# Side-chain swaps in a minibinder against HypA

Our target is HypA, the hydrogenase maturation nickel metallochaperone from Hyphomicrobiales.

Target sequence: MHEASIAMSILRIAVTAMEDQHDAEVDLIRISIGKLKAIEPELLVHSFSALSKGTVCEKARLDYREIPVTVRCRSCEAISEIQRFRFHCAECRGTDLEILTGRELRVEKILAMPVQTRGLSKHVCGSC

Starting binder sequence: GEEEIERRIDRRLQRFFRRLSKGVKRRRKKSSDGEIDYDYEIDEEAVDEAMRAFMEFLSNMLKTAKGEQKRKILQILEERYPDVMAALKLLNSQ

Backbone model:
């Protein structure tokens, strides 16, 4: 459900962005995903592929980028990357941390390509 | 009738699509050589709630529909909203 819901949201964003672009299809959608979101990339890609059939995104590649968890220690101001949900400062071992990154879920880019014109003709409606 | 069923589905689908398309803010749009730069922040909790609410609506409608009405509902979804139909098939296969 979770990855399917997110995939549907991504699809609707891309479809809406293409409403005014006739004879174009989506080639790539770039997504940034913070590690704290605990999103399964393979399930997200699979869900998107299934949902995108019959849309301008049918051939689109989903390019996801995972963003690590980084924190600032409020005690000593050190900035460090959190590994495997171990939330303590690497310098002073304090636990009073401000999360700087790792909560992202963004659609950052949609690359459109012209519909491939090879074999496209008005007497054969193969792509409309 | 069939027209009433279609109107109810369409109204709830439009609400659902609007909720799915909302991010925190669309900061800018830029077009260059077929590229469209977006900056949509997806509110994960809002998206999950929107999907859950829509699936509950469909479940209730299908549960109370009798055979012919059920087929009409599924036909409308497949003909008018193939992406919604794909979502139903995906969720049923999980």
């Amino acid at each position: 459900m979770h990855e399917a819901s997110i995939a549907m949201s991504i699809l609707r964003i891309a479809v809406t962005a293409m409403e005014d672009q006739h004879d174009a299809e989506v080639d790539l959608i770039r997504i940034s995903i913070g590690k704290l979101k605990a999103i399964e990339p393979e399930l997200l890609v699979h869900s998107f592929s299934a949902l995108s059939k019959g849309t301008v995104c049918e051939k689109a590649r989903l390019d996801y980028r995972e963003i690590p968890v980084t924190v600032r220690c409020r005690s000593c101001e050190a900035i460090s990357e959190i590994q495997r949900f171990r939330f303590h400062c690497a310098e002073c071992r304090g636990t009073d941390l401000e999360i700087l990154t790792g909560r992202e879920l963004r659609v950052e880019k949609i690359l459109a390509m012209p519909v491939q014109t090879r074999g496209l003709s008005k007497h054969v409606c193969g792509s409309c | 009738g069939e027209e009433e069923i279609e109107r109810r589905i369409d109204r709830r689908l439009q609400r659902f699509f609007r909720r799915l398309s909302k991010g925190v803010k669309r900061r800018r749009k830029k077009s260059s050589d077929g590229e469209i730069d977006y900056d949509y922040e997806i509110d994960e909790e809002a998206v999950d709630e929107a999907m859950r609410a829509f699936m509950e609506f469909l479940s209730n409608m299908l549960k109370t529909a009798k055979g012919e009405q059920k087929r009409k509902i599924l036909q409308i979804l497949e003909e008018r909203y193939p992406d919604v139909m794909a979502a139903l098939k995906l969720l049923n296969s999980q």

Every structure and outcome here is a computed prediction, not a measurement.

## Step 1: E41→R

We begin on the binder's second strand, where E41 forms a salt bridge with target R106, and swap it for arginine. The predicted hold on the target is neither tighter nor looser, so the parent sequence, our best design so far, stands. R41 still rests against R106 despite their like charges, which suggests the bridge contributes little.

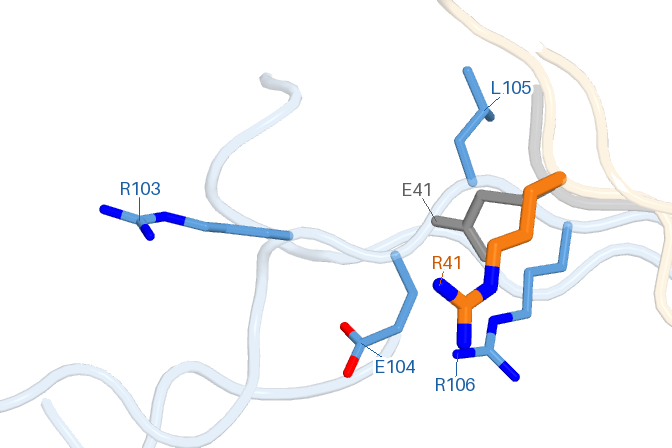
E41→R near target L105 and R106, with the old side chain gray, the new one orange and target residues blue. In every panel, a dashed line is a polar contact in that particular model; the description keeps to bonds found in a majority of the models.

## Step 2: E44→A

In the binder's second helix, E44 hydrogen-bonds to target H2 and makes a salt bridge with target K37. The alanine variant is one to drop: it is predicted to bind worse. It cannot be placed reliably on the target, but losing both polar links is a plausible cause.

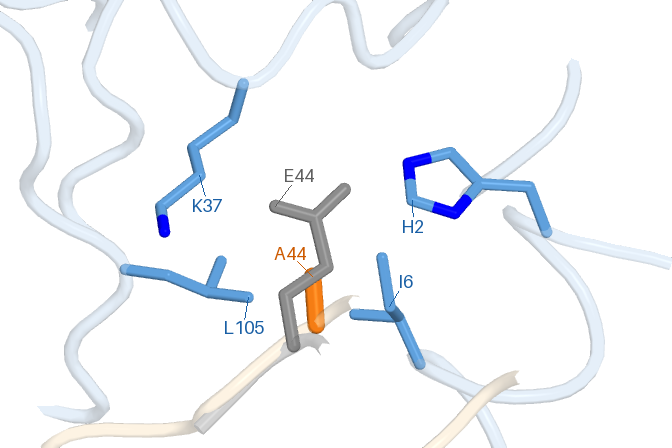
E44→A beside target H2 and K37.

## Step 3: D48→Q

One turn along, binder D48 also touches and hydrogen-bonds to target H2. With glutamine there, note that predicted binding goes down, so aspartate stays. The new arrangement is uncertain; perhaps a longer, neutral side chain suits that histidine less well.

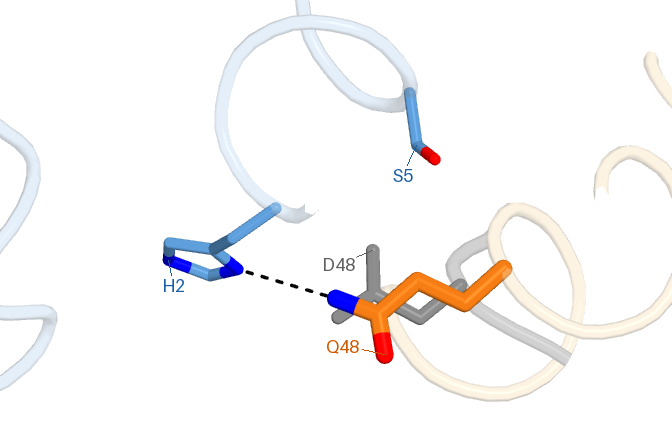
D48→Q beside target H2 and S5.

## Step 4: L90→F

In the binder's fourth helix, L90 lies against target S47, A50 and L51. Here is the call for phenylalanine: predicted binding is flat, and we keep leucine. The ring reaches target A4 and H46 but leaves L51, while binder E41 loses its salt bridge. Gains and losses may cancel.

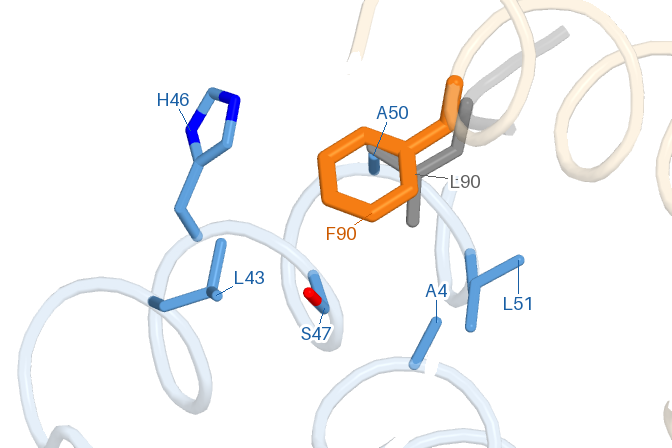
L90→F among target A4, H46, S47, A50 and L51.

## Step 5: M51→L

Binder M51, in the second helix, nestles against target S5 and M8. Swapping in leucine is expected to leave us a weaker binder, so methionine remains. We have no trustworthy geometry for the variant, though a branched side chain may fit less easily than flexible methionine.

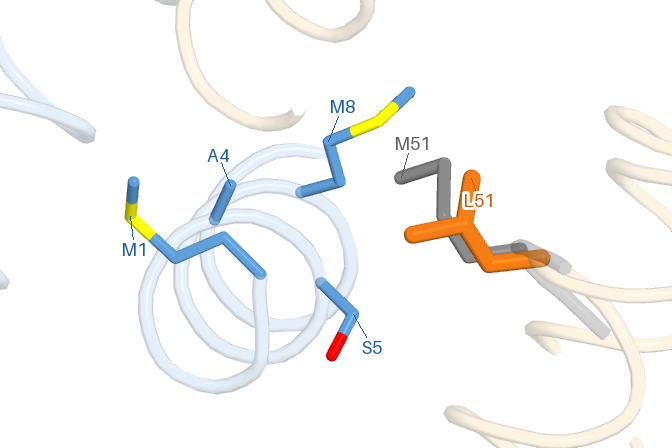
M51→L near target S5 and M8.

## Step 6: I42→L

On the second strand, binder I42 contacts target I13 and L105 and pairs its backbone with L105. Where leucine replaces it, modelled affinity falls sharply, and we discard the swap. No dependable placement emerges. Since both residues are hydrophobic and equal in size, shape probably matters, as may isoleucine's preference for strands.

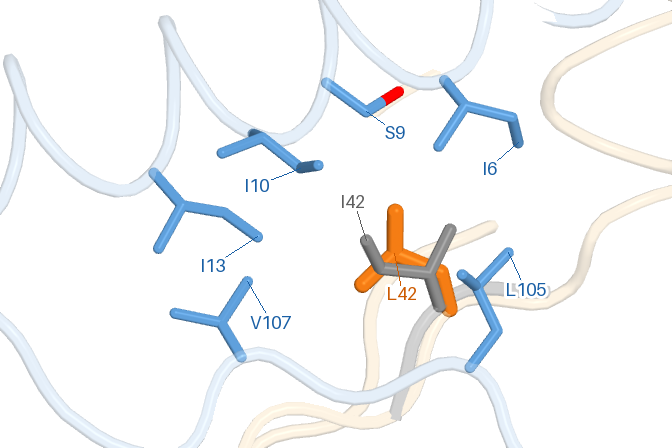
I42→L among target S9, I13 and L105.

## Step 7: I42→Q

Now the same isoleucine, against target I13 and L105, changes to glutamine. The predicted hold is far looser, and the parent sequence stands. The new contacts are unresolved, but a polar amide would likely be a poor partner for these hydrophobic neighbours.

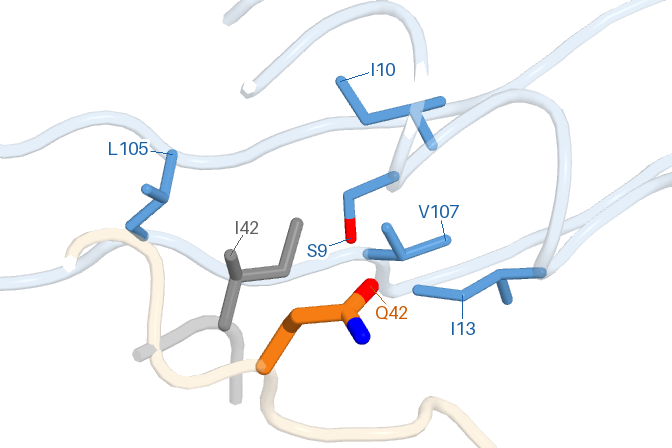
I42→Q laid onto the earlier design's pose, near target I13 and L105.

## Step 8: Y40→E

Nearby, binder Y40 leans on target I13 and shares a backbone hydrogen bond with target V107. The glutamate variant brings no predicted gain or loss, so we keep tyrosine. E40 retains both interactions; binder Y38 picks up target I13 and V107, while binder E35 leaves target L111. Backbone pairing may matter more here than the ring, or Y38 may compensate.

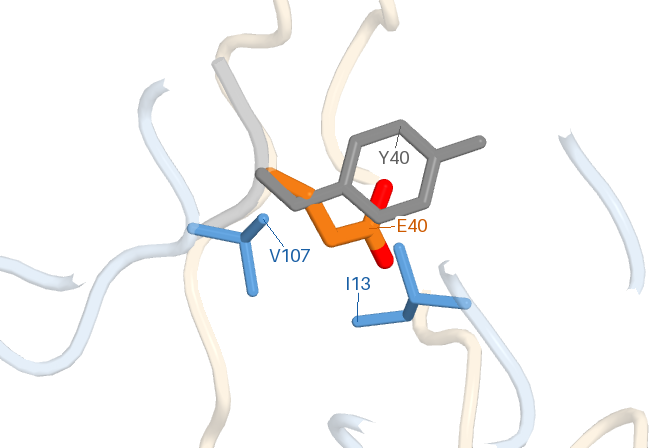
Y40→E beside target I13 and V107.

## Step 9: Q94→N

The binder's terminal residue, Q94, only grazes target M1 and L43. On shortening it to asparagine, note that predicted binding stays put, as does the parent sequence. N94 has no lasting contact, and binder Y38 again gains target I13 and V107. The original light touch seems dispensable.

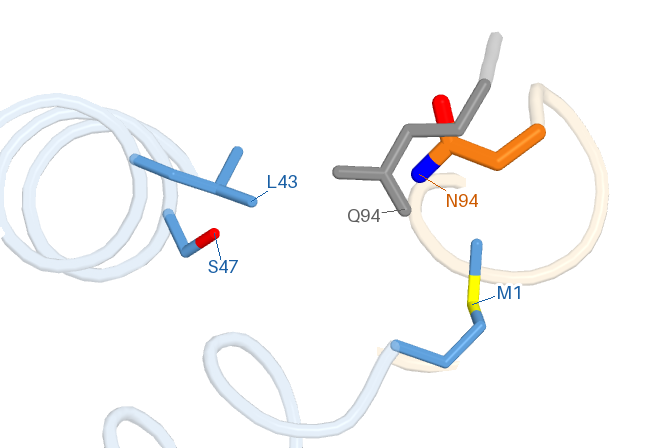
Q94→N near target M1, L43 and S47.

## Step 10: D39→V

Back on the second strand, binder D39 just brushes target R106 and V107. Here is the call for valine: predicted binding is up by a large margin, and this becomes the parent sequence.

V39 settles against target R106, while binder E35 loses its contacts with target K109 and L111, salt bridge included. Valine branches close to the backbone and favors strands, so it may steady this one while covering the hydrocarbon stretch of the arginine.

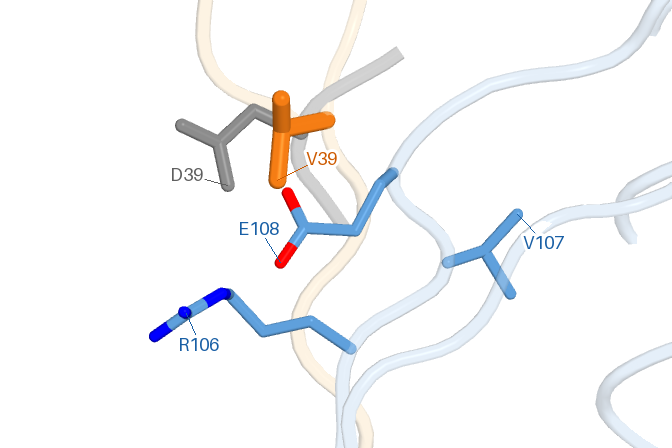
D39→V beside target R106, V107 and E108.

## Step 11: I36→P

Earlier in that strand, binder I36 has no persistent target contact in the new parent sequence. Swapping in proline leaves an equally good predicted binder, and we retain isoleucine. P36 finds no steady partner either. Proline usually disrupts strand pairing, so this stretch probably contributes little now.

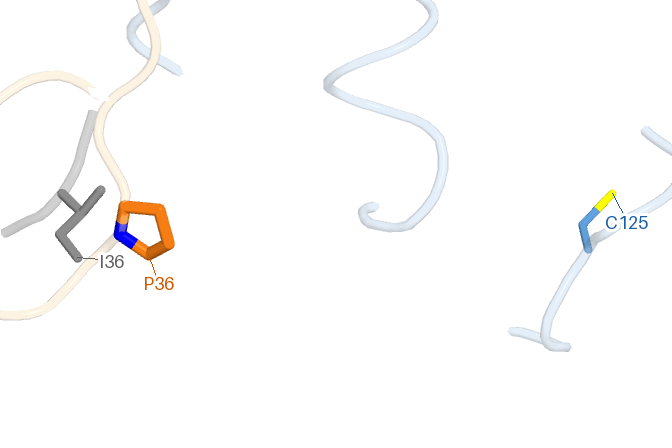
I36→P with target C125.

## Step 12: I42→E

Binder I42 now touches target S9 as well as I13 and L105, and still pairs with the L105 backbone. Where glutamate goes in, computed affinity drops steeply, so isoleucine stays. The variant's position is unclear, but burying a charge in this largely hydrophobic patch is likely costly.

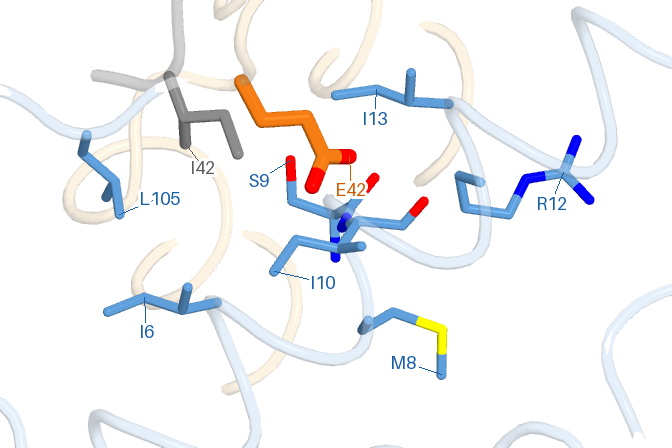
I42→E laid onto the earlier design's pose, near target S9, I13 and L105.

## Step 13: E44→D

We return to binder E44, bonded to target H2 and K37, and change it to aspartate. The modelled hold is neither tighter nor looser, and the parent sequence is unchanged. D44 keeps the hydrogen bond and salt bridge and also meets target I6 and L105. Taken with alanine, this suggests the carboxylate matters more than the length.

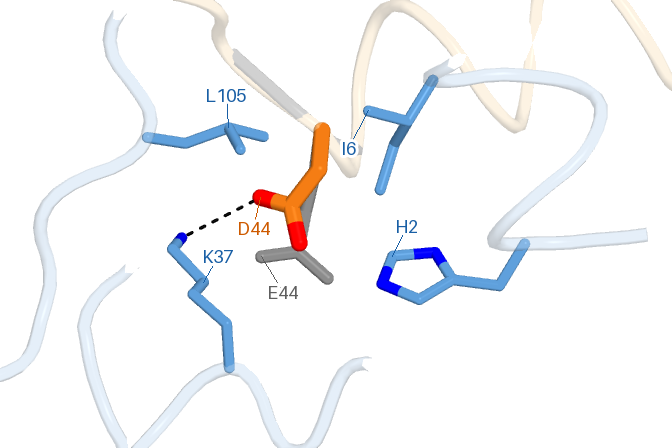
E44→D among target H2, I6, K37 and L105.

## Step 14: L20→F

In the binder's first helix, L20 makes only glancing contact with target M8 and R12. The phenylalanine variant is one to drop, with far worse predicted binding. F20 presses on target M8 and S9, but binder F16 loses its own contact with M8. The larger ring may crowd an arrangement that already fits.

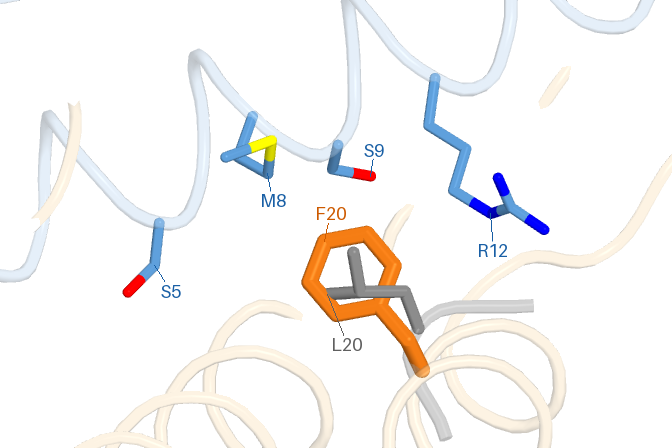
L20→F near target M8, S9 and R12.

## Step 15: R26→V

Binder R26, on the first strand, has no regular partner on the target. With valine, note that predicted binding goes down a long way, so arginine stays. V26 also lacks a partner. Elsewhere, binder E35 regains target K109 and L111 and binder Y38 meets target A17, while binder I42 and D48 lose their packing against target S9 and H2, respectively. The binder may shift, but the contacts don't explain why.

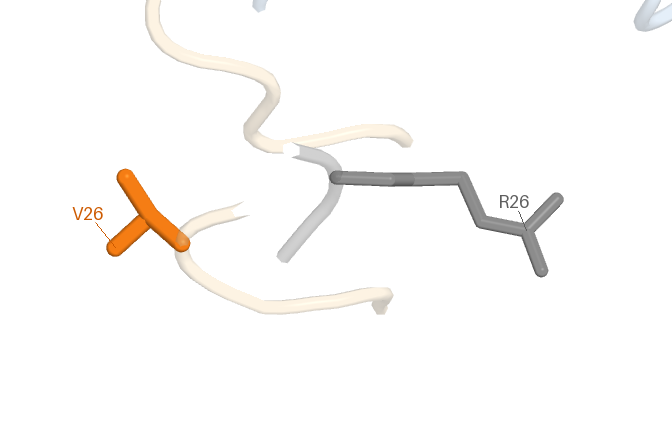
R26→V with the old binder laid onto the new pose and no target residue close enough to draw.

## Step 16: D37→V

On the second strand, binder D37 lightly touches target K109. Our call for valine: predicted binding is flat, and the swap is left behind. V37 merely skims target E108, so valine on this strand may help only where it has something to rest against.

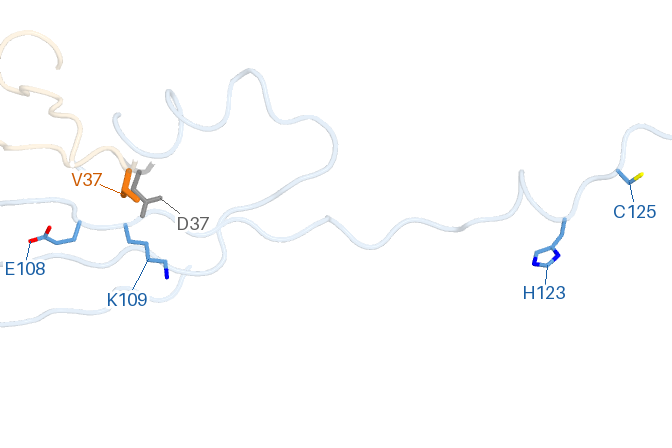
D37→V near target E108 and K109.

## Step 17: E35→D

Binder E35, on the same strand, makes no sustained target contact in the parent sequence. Swapping in aspartate is expected to leave the binder equally good, so we keep glutamate. D35 is just as detached, which likely explains why a shorter acid makes little difference.

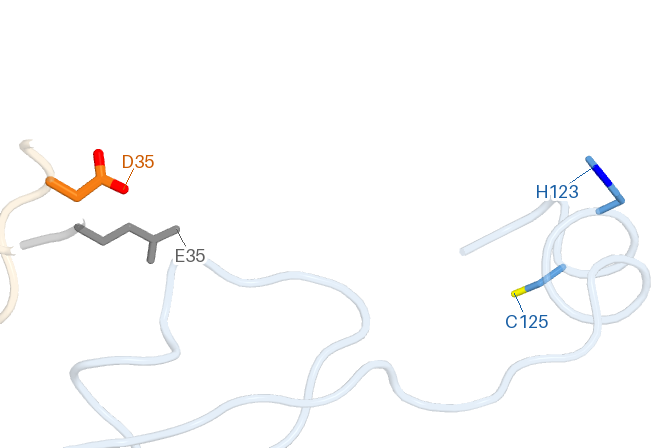
E35→D with target H123 and C125.

## Step 18: M51→L

With V39 in place, we revisit binder M51, still against target S5 and M8. Where leucine is substituted, predicted affinity slips, and methionine stays. This time we can see the leucine touching target M1, A4, S5 and M8. Those added neighbours don't explain the loss; methionine may simply conform better to the surface.

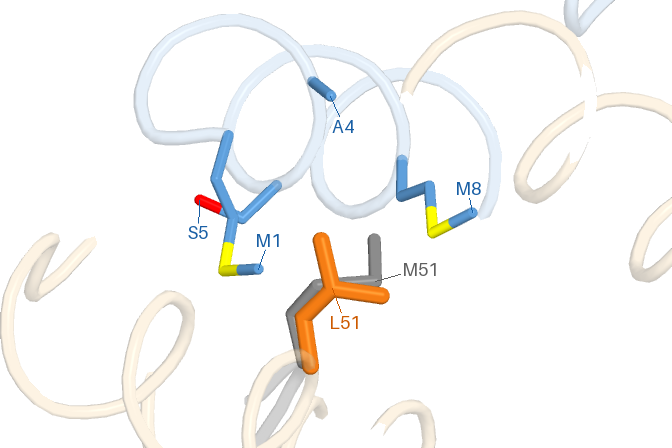
M51→L among target M1, A4, S5 and M8.

## Step 19: A87→L

In the fourth helix, binder A87 scarcely reaches target M8 and L51. The leucine variant is a keeper: it is predicted to bind better and becomes the parent sequence. L87 sits against target L51, a contact that binder A86 gives up. The longer side chain probably covers that hydrophobic spot more fully.

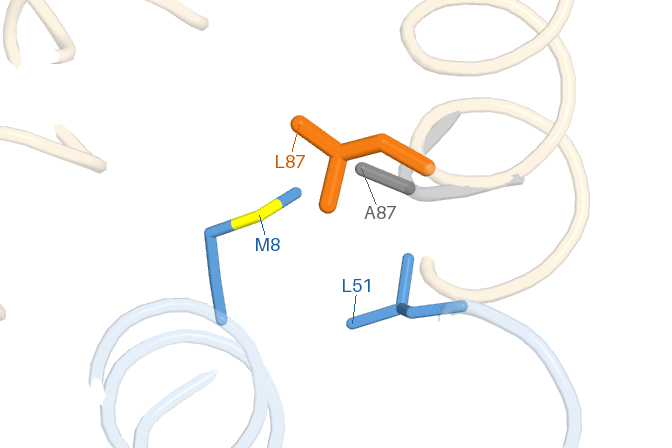
A87→L beside target M8 and L51.

## The design with D39→V and A87→L

The best design overall carries these two swaps and is predicted to bind far better than the start.

Final binder sequence: GEEEIERRIDRRLQRFFRRLSKGVKRRRKKSSDGEIDYVYEIDEEAVDEAMRAFMEFLSNMLKTAKGEQKRKILQILEERYPDVMALLKLLNSQ

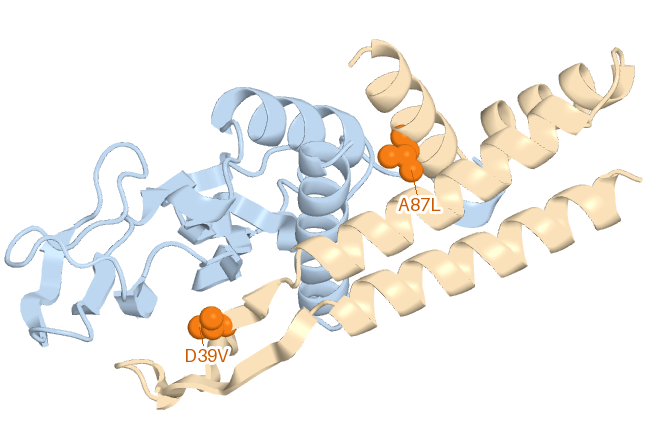
The whole final complex, with the target pale blue, the binder pale orange and the side chains from D39→V and A87→L as orange spheres.

So what does HypA want from a binder? The predictions favor a strand whose backbone pairs with target V107 and L105 through binder positions 40 and 42. Isoleucine at 42, against target S9, I13 and L105, far outperforms every replacement tried, and valine at 39, against target R106, gives the largest gain.

On the binder's helices, they favor an acid of either length at 44 for target H2 and K37, and aspartate at 48 for target H2. They also favor flexible methionine at 51 against target S5 and M8, and leucine over alanine at 87 against target L51. The swaps tried at binder positions 35, 36, 37, 40, 41, 90 and 94 make little predicted difference.

In the binder, the predictions argue against leucine, glutamine or glutamate at 42, alanine at 44, glutamine at 48 and leucine at 51. They also strongly disfavor phenylalanine at 20 and valine at 26, so a residue with little target contact is not necessarily free to change.